The target is a Cupin domain-containing protein.

Target sequence: MPRNVDRSLTGRIGRVTGRVGPGTIGEVMLPFRGGTSAFHAHPFDKTSIFAVGDEVLVIYYEPPQTVYVDELPDVLRHEPTEPRR

Starting minibinder sequence: NFNLSPEEVLRSMIEIGGKFYGSSPAEMRRVRARAEEVFRREPELLRDVVEIVSRFKTEREVRTFFRAMYSLLMQGLLDEFADFIRRMARRANQ

The two are predicted to dock like this:
Amino acid sequence: MPRNVDRSLTGRIGRVTGRVGPGTIGEVMLPFRGGTSAFHAHPFDKTSIFAVGDEVLVIYYEPPQTVYVDELPDVLRHEPTEPRR
Amino acid sequence: NFNLSPEEVLRSMIEIGGKFYGSSPAEMRRVRARAEEVFRREPELLRDVVEIVSRFKTEREVRTFFRAMYSLLMQGLLDEFADFIRRMARRANQ
């Protein structure tokens, strides 16, 4: 019964650090409480594959440490040449 | 084509999200009412969604965006729903 609405990660943009795909538990780094934390990640559509380094959009957060992700639309990607704080 | 009217945005978001999440008709009505409440108070947000979606290149991008919107509304995260739209509008305008 997840009710962590004040700490929800839905709508956040993260970066894949462990391959995300069906039948595998992936990993995504997300901004969280002023820092960055690792979350277990599954493809939201149950079929997509995301490679290490991909930007993804969190569609659903299942507390405490799991997110379901999908691709970030191109128009919403900011092409950071040097992504830093 | 992704030249959706404001009503088409609402309807499509509910249909796409509701189908994907397996929502009951009652949950879909609740999600729509939550969206309408937010957009009634801040009408520019719906206009921003229309503009953002008009720039998508694929139906997959539309579905992904609408599923994120639906997820926030389904969870009752209305402040985060509004903030999501504001953040994405800023990214789209760069």
């Amino acid at each position: 019964m997840p009710r962590n609405v004040d700490r929800s990660l839905t709508g956040r943009i993260g970066r894949v650090t462990g391959r995300v795909g069906p039948g595998t538990i992936g990993e995504v780094m997300l901004p969280f409480r002023g820092g960055t934390s690792a979350f277990h990640a599954h493809p939201f559509d149950k079929t997509s594959i995301f490679a290490v380094g991909d930007e993804v959009l969190v569609i659903y957060y299942e507390p405490p440490q799991t997110v379901y992700v999908d691709e970030l639309p191109d128009v919403l990607r900011h092409e950071p040449t040097e992504p830093r704080r | 084509n992704f030249n959706l009217s404001p009503e088409e945005v609402l309807r499509s978001m509910i249909e796409i999200g509701g189908k994907f999440y397996g929502s009951s008709p009652a949950e879909m009505r609740r999600v729509r009412a939550r969206a309408e409440e937010v957009f009634r108070r801040e009408p520019e947000l719906l206009r921003d969604v229309v503009e953002i979606v008009s720039r998508f290149k694929t139906e997959r991008e539309v579905r992904t965006f609408f599923r994120a919107m639906y997820s926030l509304l389904m969870q009752g995260l209305l402040d985060e729903f509004a903030d999501f739209i504001r953040r994405m509008a800023r990214r789209a305008n760069q």

All structures and binding effects here are model predictions, so experiments might show something different.

The binder's F84 rests against the target's G11. Should you expect F84->H to boost binding? No, expect a decline. H84 stays against G11 and hydrogen-bonds to its backbone, while the binder's L77 and E80 engage target R7. These gains do not explain the decline, and the starting design remains the running best.

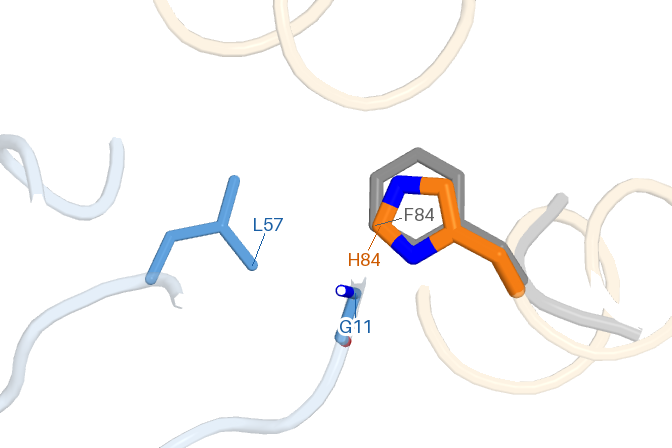
F84->H beside target G11 and L57, with the old side chain gray, the new one orange and target residues blue. The close-ups each come from a single predicted structure, whose polar contacts are dashed; a bond that most other predictions lack is treated as absent in the text.

Binder E61 touches target P73 and hydrogen-bonds to the D74 backbone, close to the negative charges of E71 and D74. Binder R67 leans on target F44. Do E61->F and R67->F together reduce the predicted hold? Yes, the hold is reduced. The binder cannot be placed reliably, so no contacts show which edit is responsible.

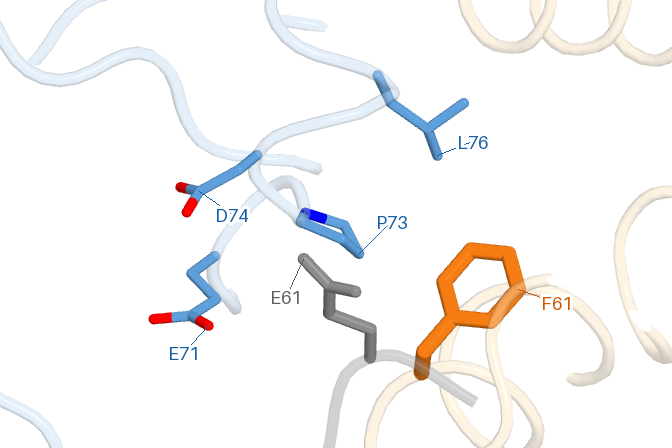
E61->F with target E71, P73, D74 and L76.

Binder R91 lies against target I13 and L76 and hydrogen-bonds to the L76 backbone. Is R91->M predicted to be affinity-enhancing, affinity-reducing or neutral? Affinity-reducing. Methionine keeps both nonpolar contacts and reaches target H78, but it cannot donate the hydrogen bond, which probably accounts for the loss.

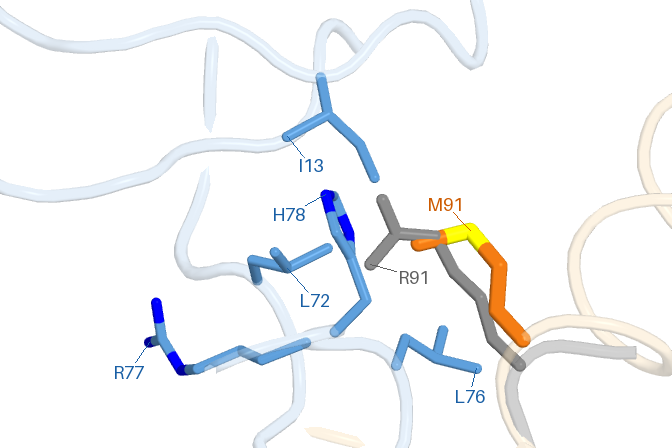
R91->M with target I13, L76 and H78.

Binder R87 hydrogen-bonds to the backbone of target G11. Should you expect stronger binding from R87->Q? No, expect about the same, and the edit is not kept. Q87 only grazes target I13, which suggests that the lost bond contributes little.

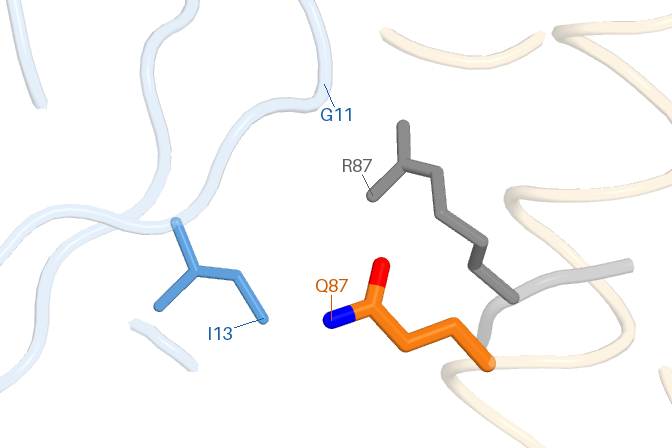
R87->Q with target G11 and I13.

Binder F56 sits against target P73 and V75, and binder R91 against target I13 and L76. Do F56->R and R91->L loosen the modelled hold? Yes, greatly. No dependable arrangement of the complex emerges. Losing an aromatic ring and a hydrogen-bond donor could each hurt, but this step cannot separate them.

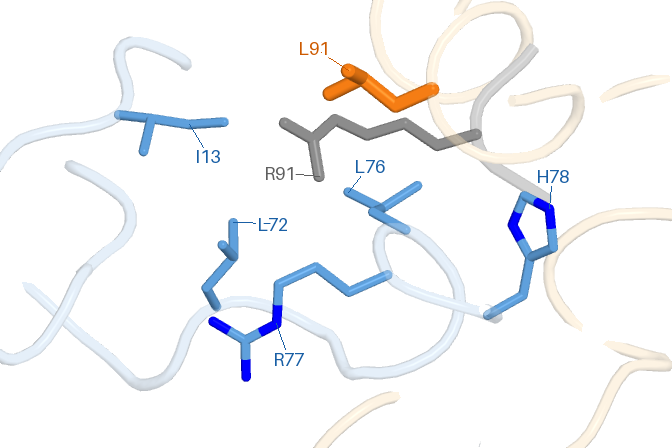
R91->L with target I13, L76 and H78.

Binder T64 touches and hydrogen-bonds to target D70, while binder Q75 brushes target S8 and T10. How would you classify the predicted effect of T64->Y with Q75->S? Affinity-reducing. The binder's placement is uncertain, so crowding by the bulky tyrosine is only a guess.

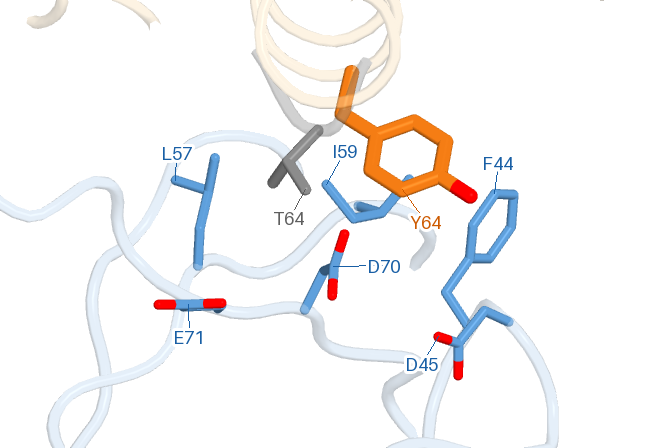
T64->Y with target L57, I59, D70 and E71.

Binder R55 lies along target V75. Is R55->V expected to boost binding? No, a decline is predicted. Valine still meets V75, but binder F65 loses contact with target L76. The short, branched side chain may change how this edge of the interface settles.

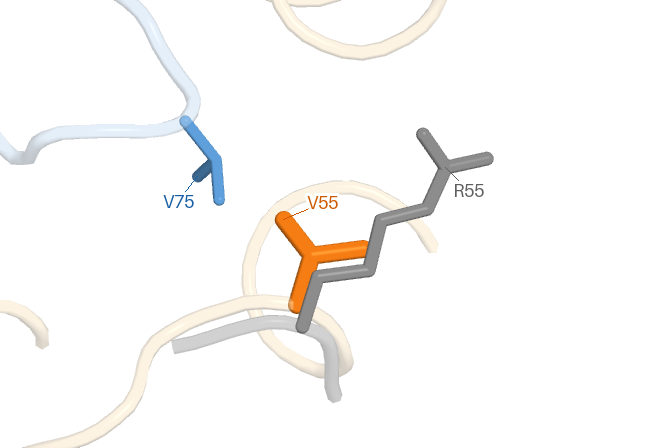
R55->V beside target V75.

Binder M88 and R91 both touch target I13 and L76. Do M88->I and R91->M weaken the computed hold? Yes, it weakens. I88 no longer reaches I13, M91 lacks the backbone bond to L76, and binder F65 parts from L76. Because R91->M is unfavorable alone, the share of M88->I is unclear.

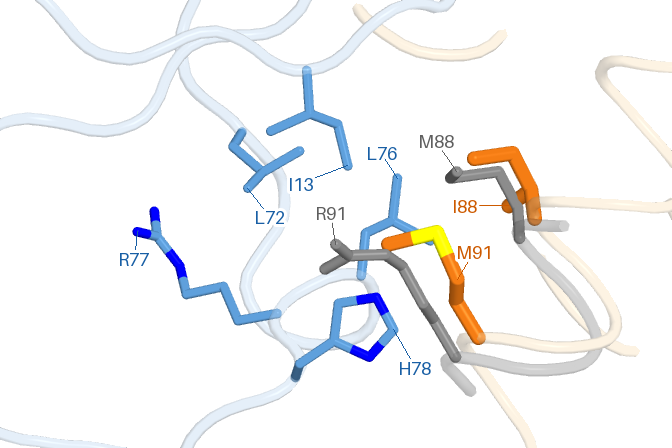
M88->I and R91->M with target I13, L76 and H78.

Binder F20, in the first helix, presses against target F44. Does F20->G enhance predicted affinity, reduce it or leave it alone? It enhances it greatly, and this variant becomes the running best. Glycine hardly meets F44, and binder E61 is no longer close to the like charge of target D74. Removing the ring may relieve crowding and let the binder seat more comfortably.

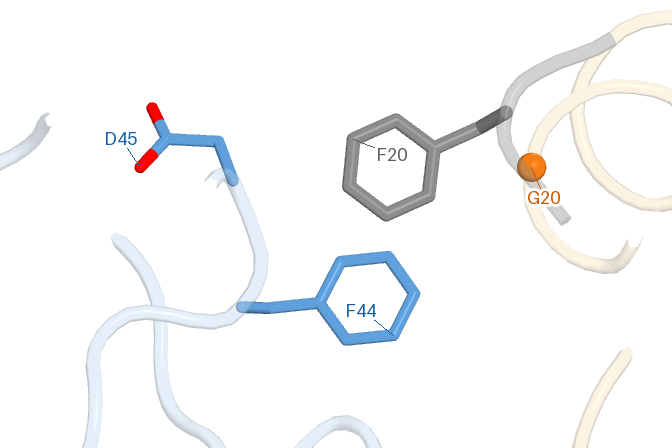
F20->G with target F44 and D45.

Binder R55 touches target V75, and binder R67 touches target F44. Should you expect a boost from R55->K with R67->Y? Yes, a boost is predicted, and both edits join the running best. K55 retains V75, Y67 spans target F44 and I59, and binder R63 gains salt bridges to target D45 and D70. Tyrosine plausibly suits that nonpolar patch, though neither edit is tested alone.

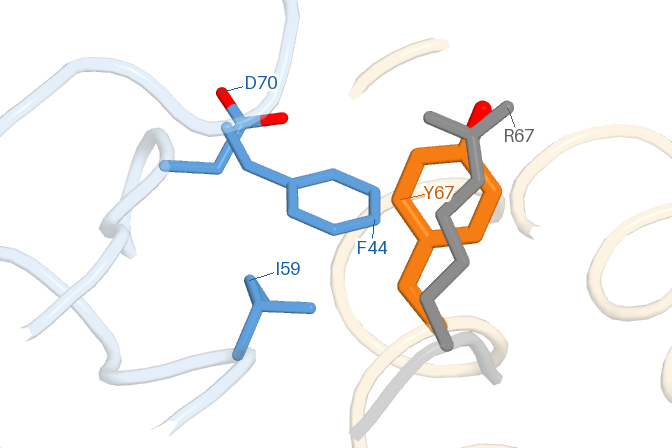
R67->Y with target F44, I59 and D70.

Binder T64, in the fourth helix, now nestles against target L57 and D70. Does T64->R reduce the predicted hold? Yes, sharply. R64 touches target I59 and forms a salt bridge with D70, but binder R63 loses its bridges to target D45 and D70, and binder R87 comes near the positive target R12. The long side chain seems to displace a better arrangement of charges.

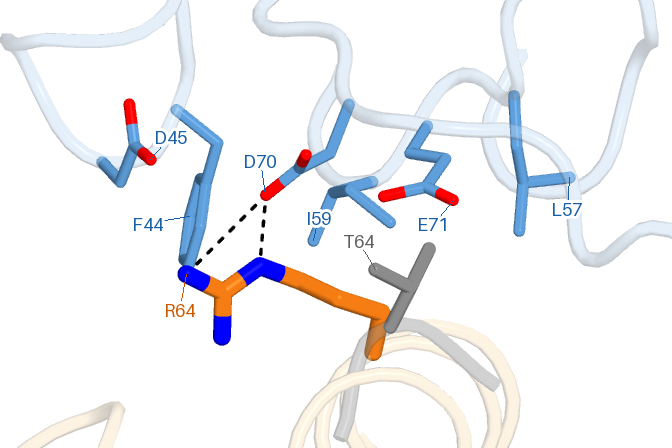
T64->R with target D45, L57, I59 and D70.

Binder L72 rests on target T10. Would you class L72->N as enhancing, reducing or neutral for predicted affinity? Roughly neutral, so leucine stays. Asparagine keeps the T10 contact and adds a hydrogen bond to target S8. This polar loop apparently accepts either side chain.

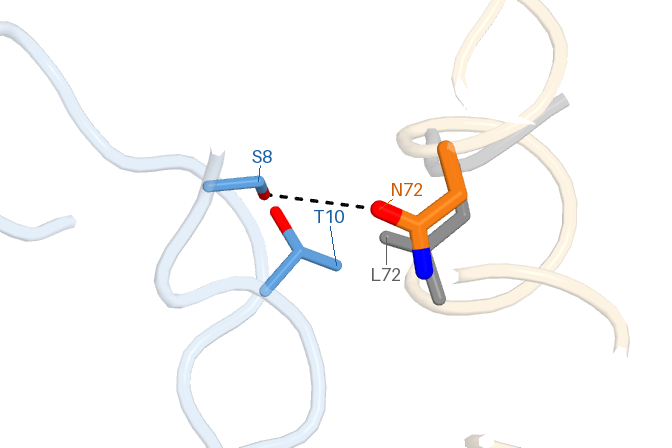
L72->N with target S8 and T10.

Binder G20 skims target F44, and binder R63 pairs with target D45 and D70. Should you expect G20->Q and R63->E to improve binding? No, expect a decline. Q20 presses on F44, E63 finds no lasting partner, and binder Y21 loses a hydrogen bond to the backbone of target I59. Renewed bulk and an acid facing acids may both contribute.

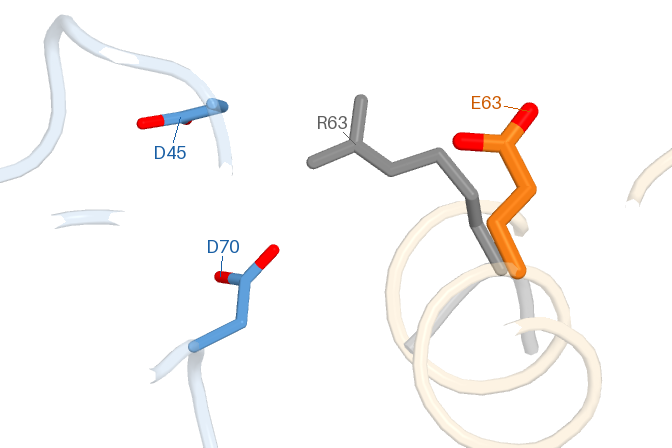
R63->E with target D45 and D70.

Binder G20 has only slight contact with target F44, while binder R87 bonds to the backbone of target G11. Do G20->W and R87->S lessen the modelled hold? Yes, they do. W20 covers target F44 and D45, and S87 makes no stable contact. The binder also loses the Y21 hydrogen bond and the R63 salt bridges. Crowding by tryptophan is plausible, although the pairing leaves it unproven.

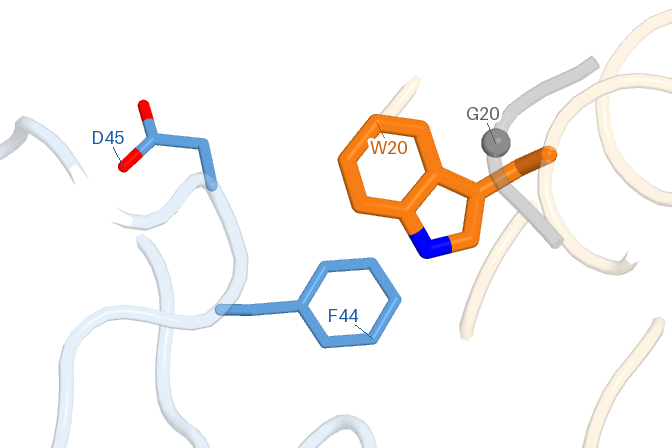
G20->W with target F44 and D45.

Binder L72 meets target T10, and binder M88 spans target I13 and L76. Is L72->K with M88->I predicted to be affinity-enhancing, affinity-reducing or neutral? Strongly affinity-reducing. K72 adds a bond to the T10 backbone, but I88 misses I13. Binder F56 and F65 lose target L76, and binder F84 loses target L57. Looser nonpolar packing is the likely cost, whichever edit drives it.

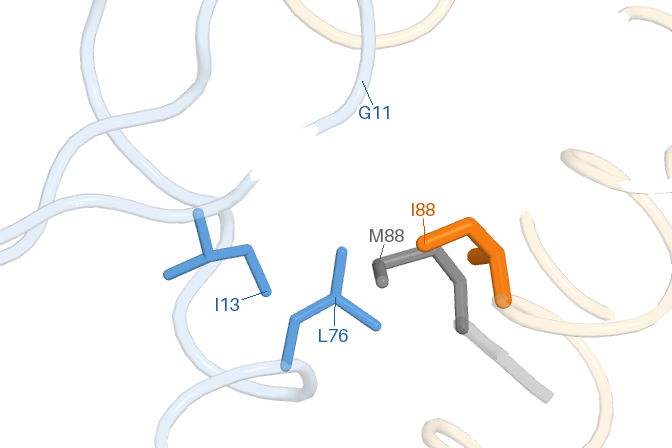
M88->I with target G11, I13 and L76.

Binder T64 still sits against target L57 and D70. Should you expect T64->S to boost binding? Yes, a gain is predicted, and serine enters the running best. S64 keeps D70 and hydrogen-bonds to the backbone of target E71. Binder A68 now reaches target L57, though binder Q94 leaves target H78. Dropping a methyl group may let the helix fit more closely.

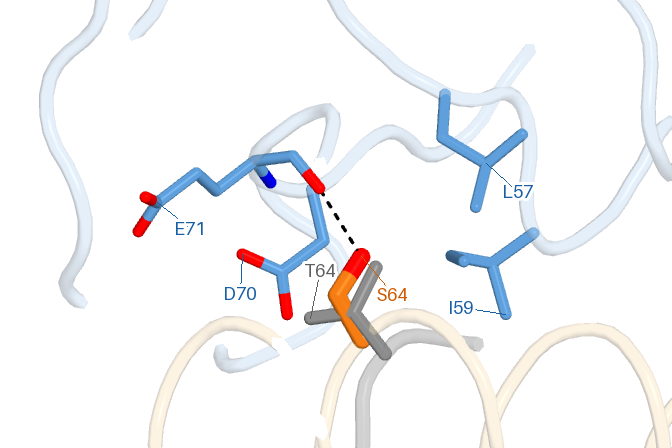
T64->S with target L57, I59, D70 and E71.

Binder F56 covers target P73, V75 and L76, while binder R91 touches target I13 and L76 and bonds to the latter's backbone. Do F56->G and R91->Q reduce the computed hold? Yes, by a lot. G56 has no lasting contact, and Q91 keeps only its packing against L76. Binder K55 and A68 also lose their partners. Together the edits probably strip too much cover from this nonpolar surface.

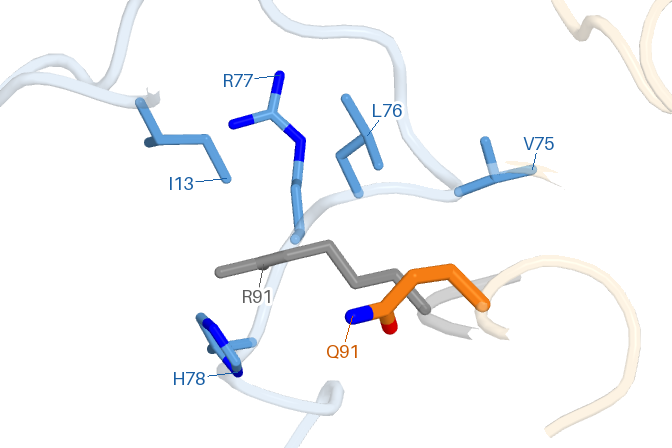
R91->Q with target I13, V75 and L76.

Binder S64 engages target D70 and the E71 backbone, and binder L77 grazes target R7 and S8. How would you classify S64->R with L77->Q for predicted affinity? Strongly affinity-reducing. Q77 settles against S8, and R64 forms salt bridges with target D45 and D70. Binder R60 gains a bridge to D45 as binder R63 loses its own, and binder R87 nears target R12. As with T64->R, arginine may be too large here despite its complementary charge.

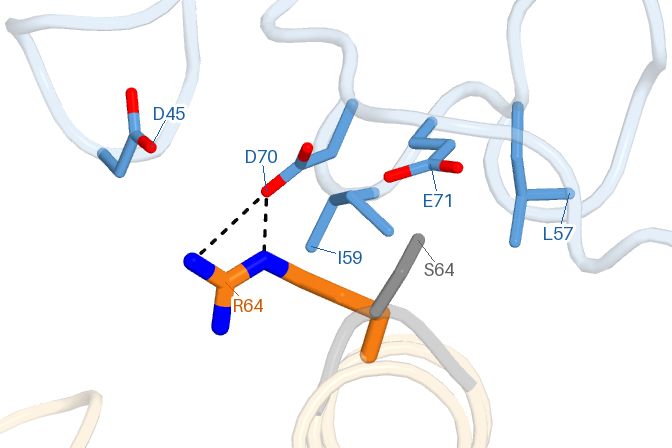
S64->R with target D45, I59, D70 and E71.

Binder F56 lies over target P73, V75 and L76, and binder A68 touches target L57. Should you expect F56->I and A68->M to boost binding? No, expect a steep decline. I56 retains only P73, while M68 reaches target T10, G11, L57, V58 and I59. Lost aromatic coverage, a methionine wedged into a tight space, or both could explain it.

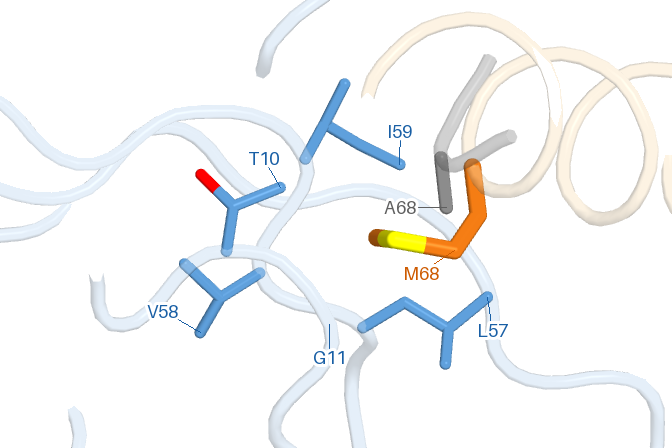
A68->M with target T10, G11, L57, V58 and I59.

The overall best design carries F20->G, R55->K, T64->S and R67->Y. It is predicted to bind far better than the start, with a confidently modelled interface.

Final sequence: NFNLSPEEVLRSMIEIGGKGYGSSPAEMRRVRARAEEVFRREPELLRDVVEIVSKFKTEREVRSFFYAMYSLLMQGLLDEFADFIRRMARRANQ

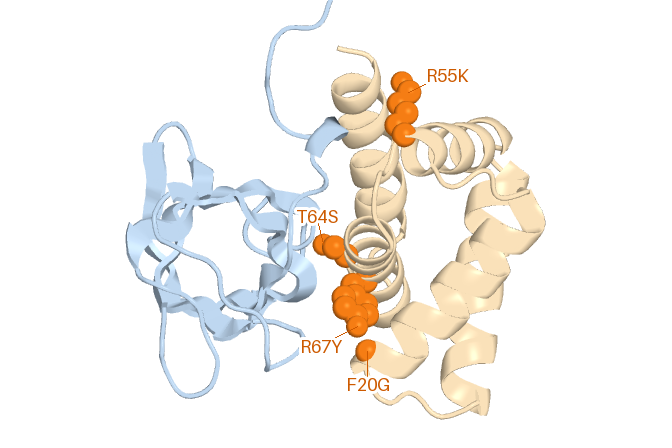
The whole final complex, with the target pale blue, the binder pale orange and side chains that differ from the start as orange spheres.

The predictions favor a binder that covers the target's nonpolar patches. Binder F56, F65, M88 and R91 gather around target L76, with F56 extending to target P73 and V75, and M88 and R91 to target I13. An aromatic ring at 56 and methionine at 88 appear useful, although that evidence comes from paired edits. Single edits favor arginine over methionine at 91, probably for its backbone bond, and phenylalanine over histidine at 84. The favored design also places a long side chain at 55 against target V75 and tyrosine at 67 against target F44 and I59.

Opposite the target's acidic D45, D70 and E71, the models favor binder arginines at 60 and 63 beside a small serine at 64. Glycine suits binder position 20, and 68 may also need to stay small. Positions 72 and 87 tolerate asparagine and glutamine, respectively. The predictions argue against bulk at 20 or 64, valine at 55 and probably an acid at 63, and against adding a salt bridge or hydrogen bond at the expense of neighboring contacts.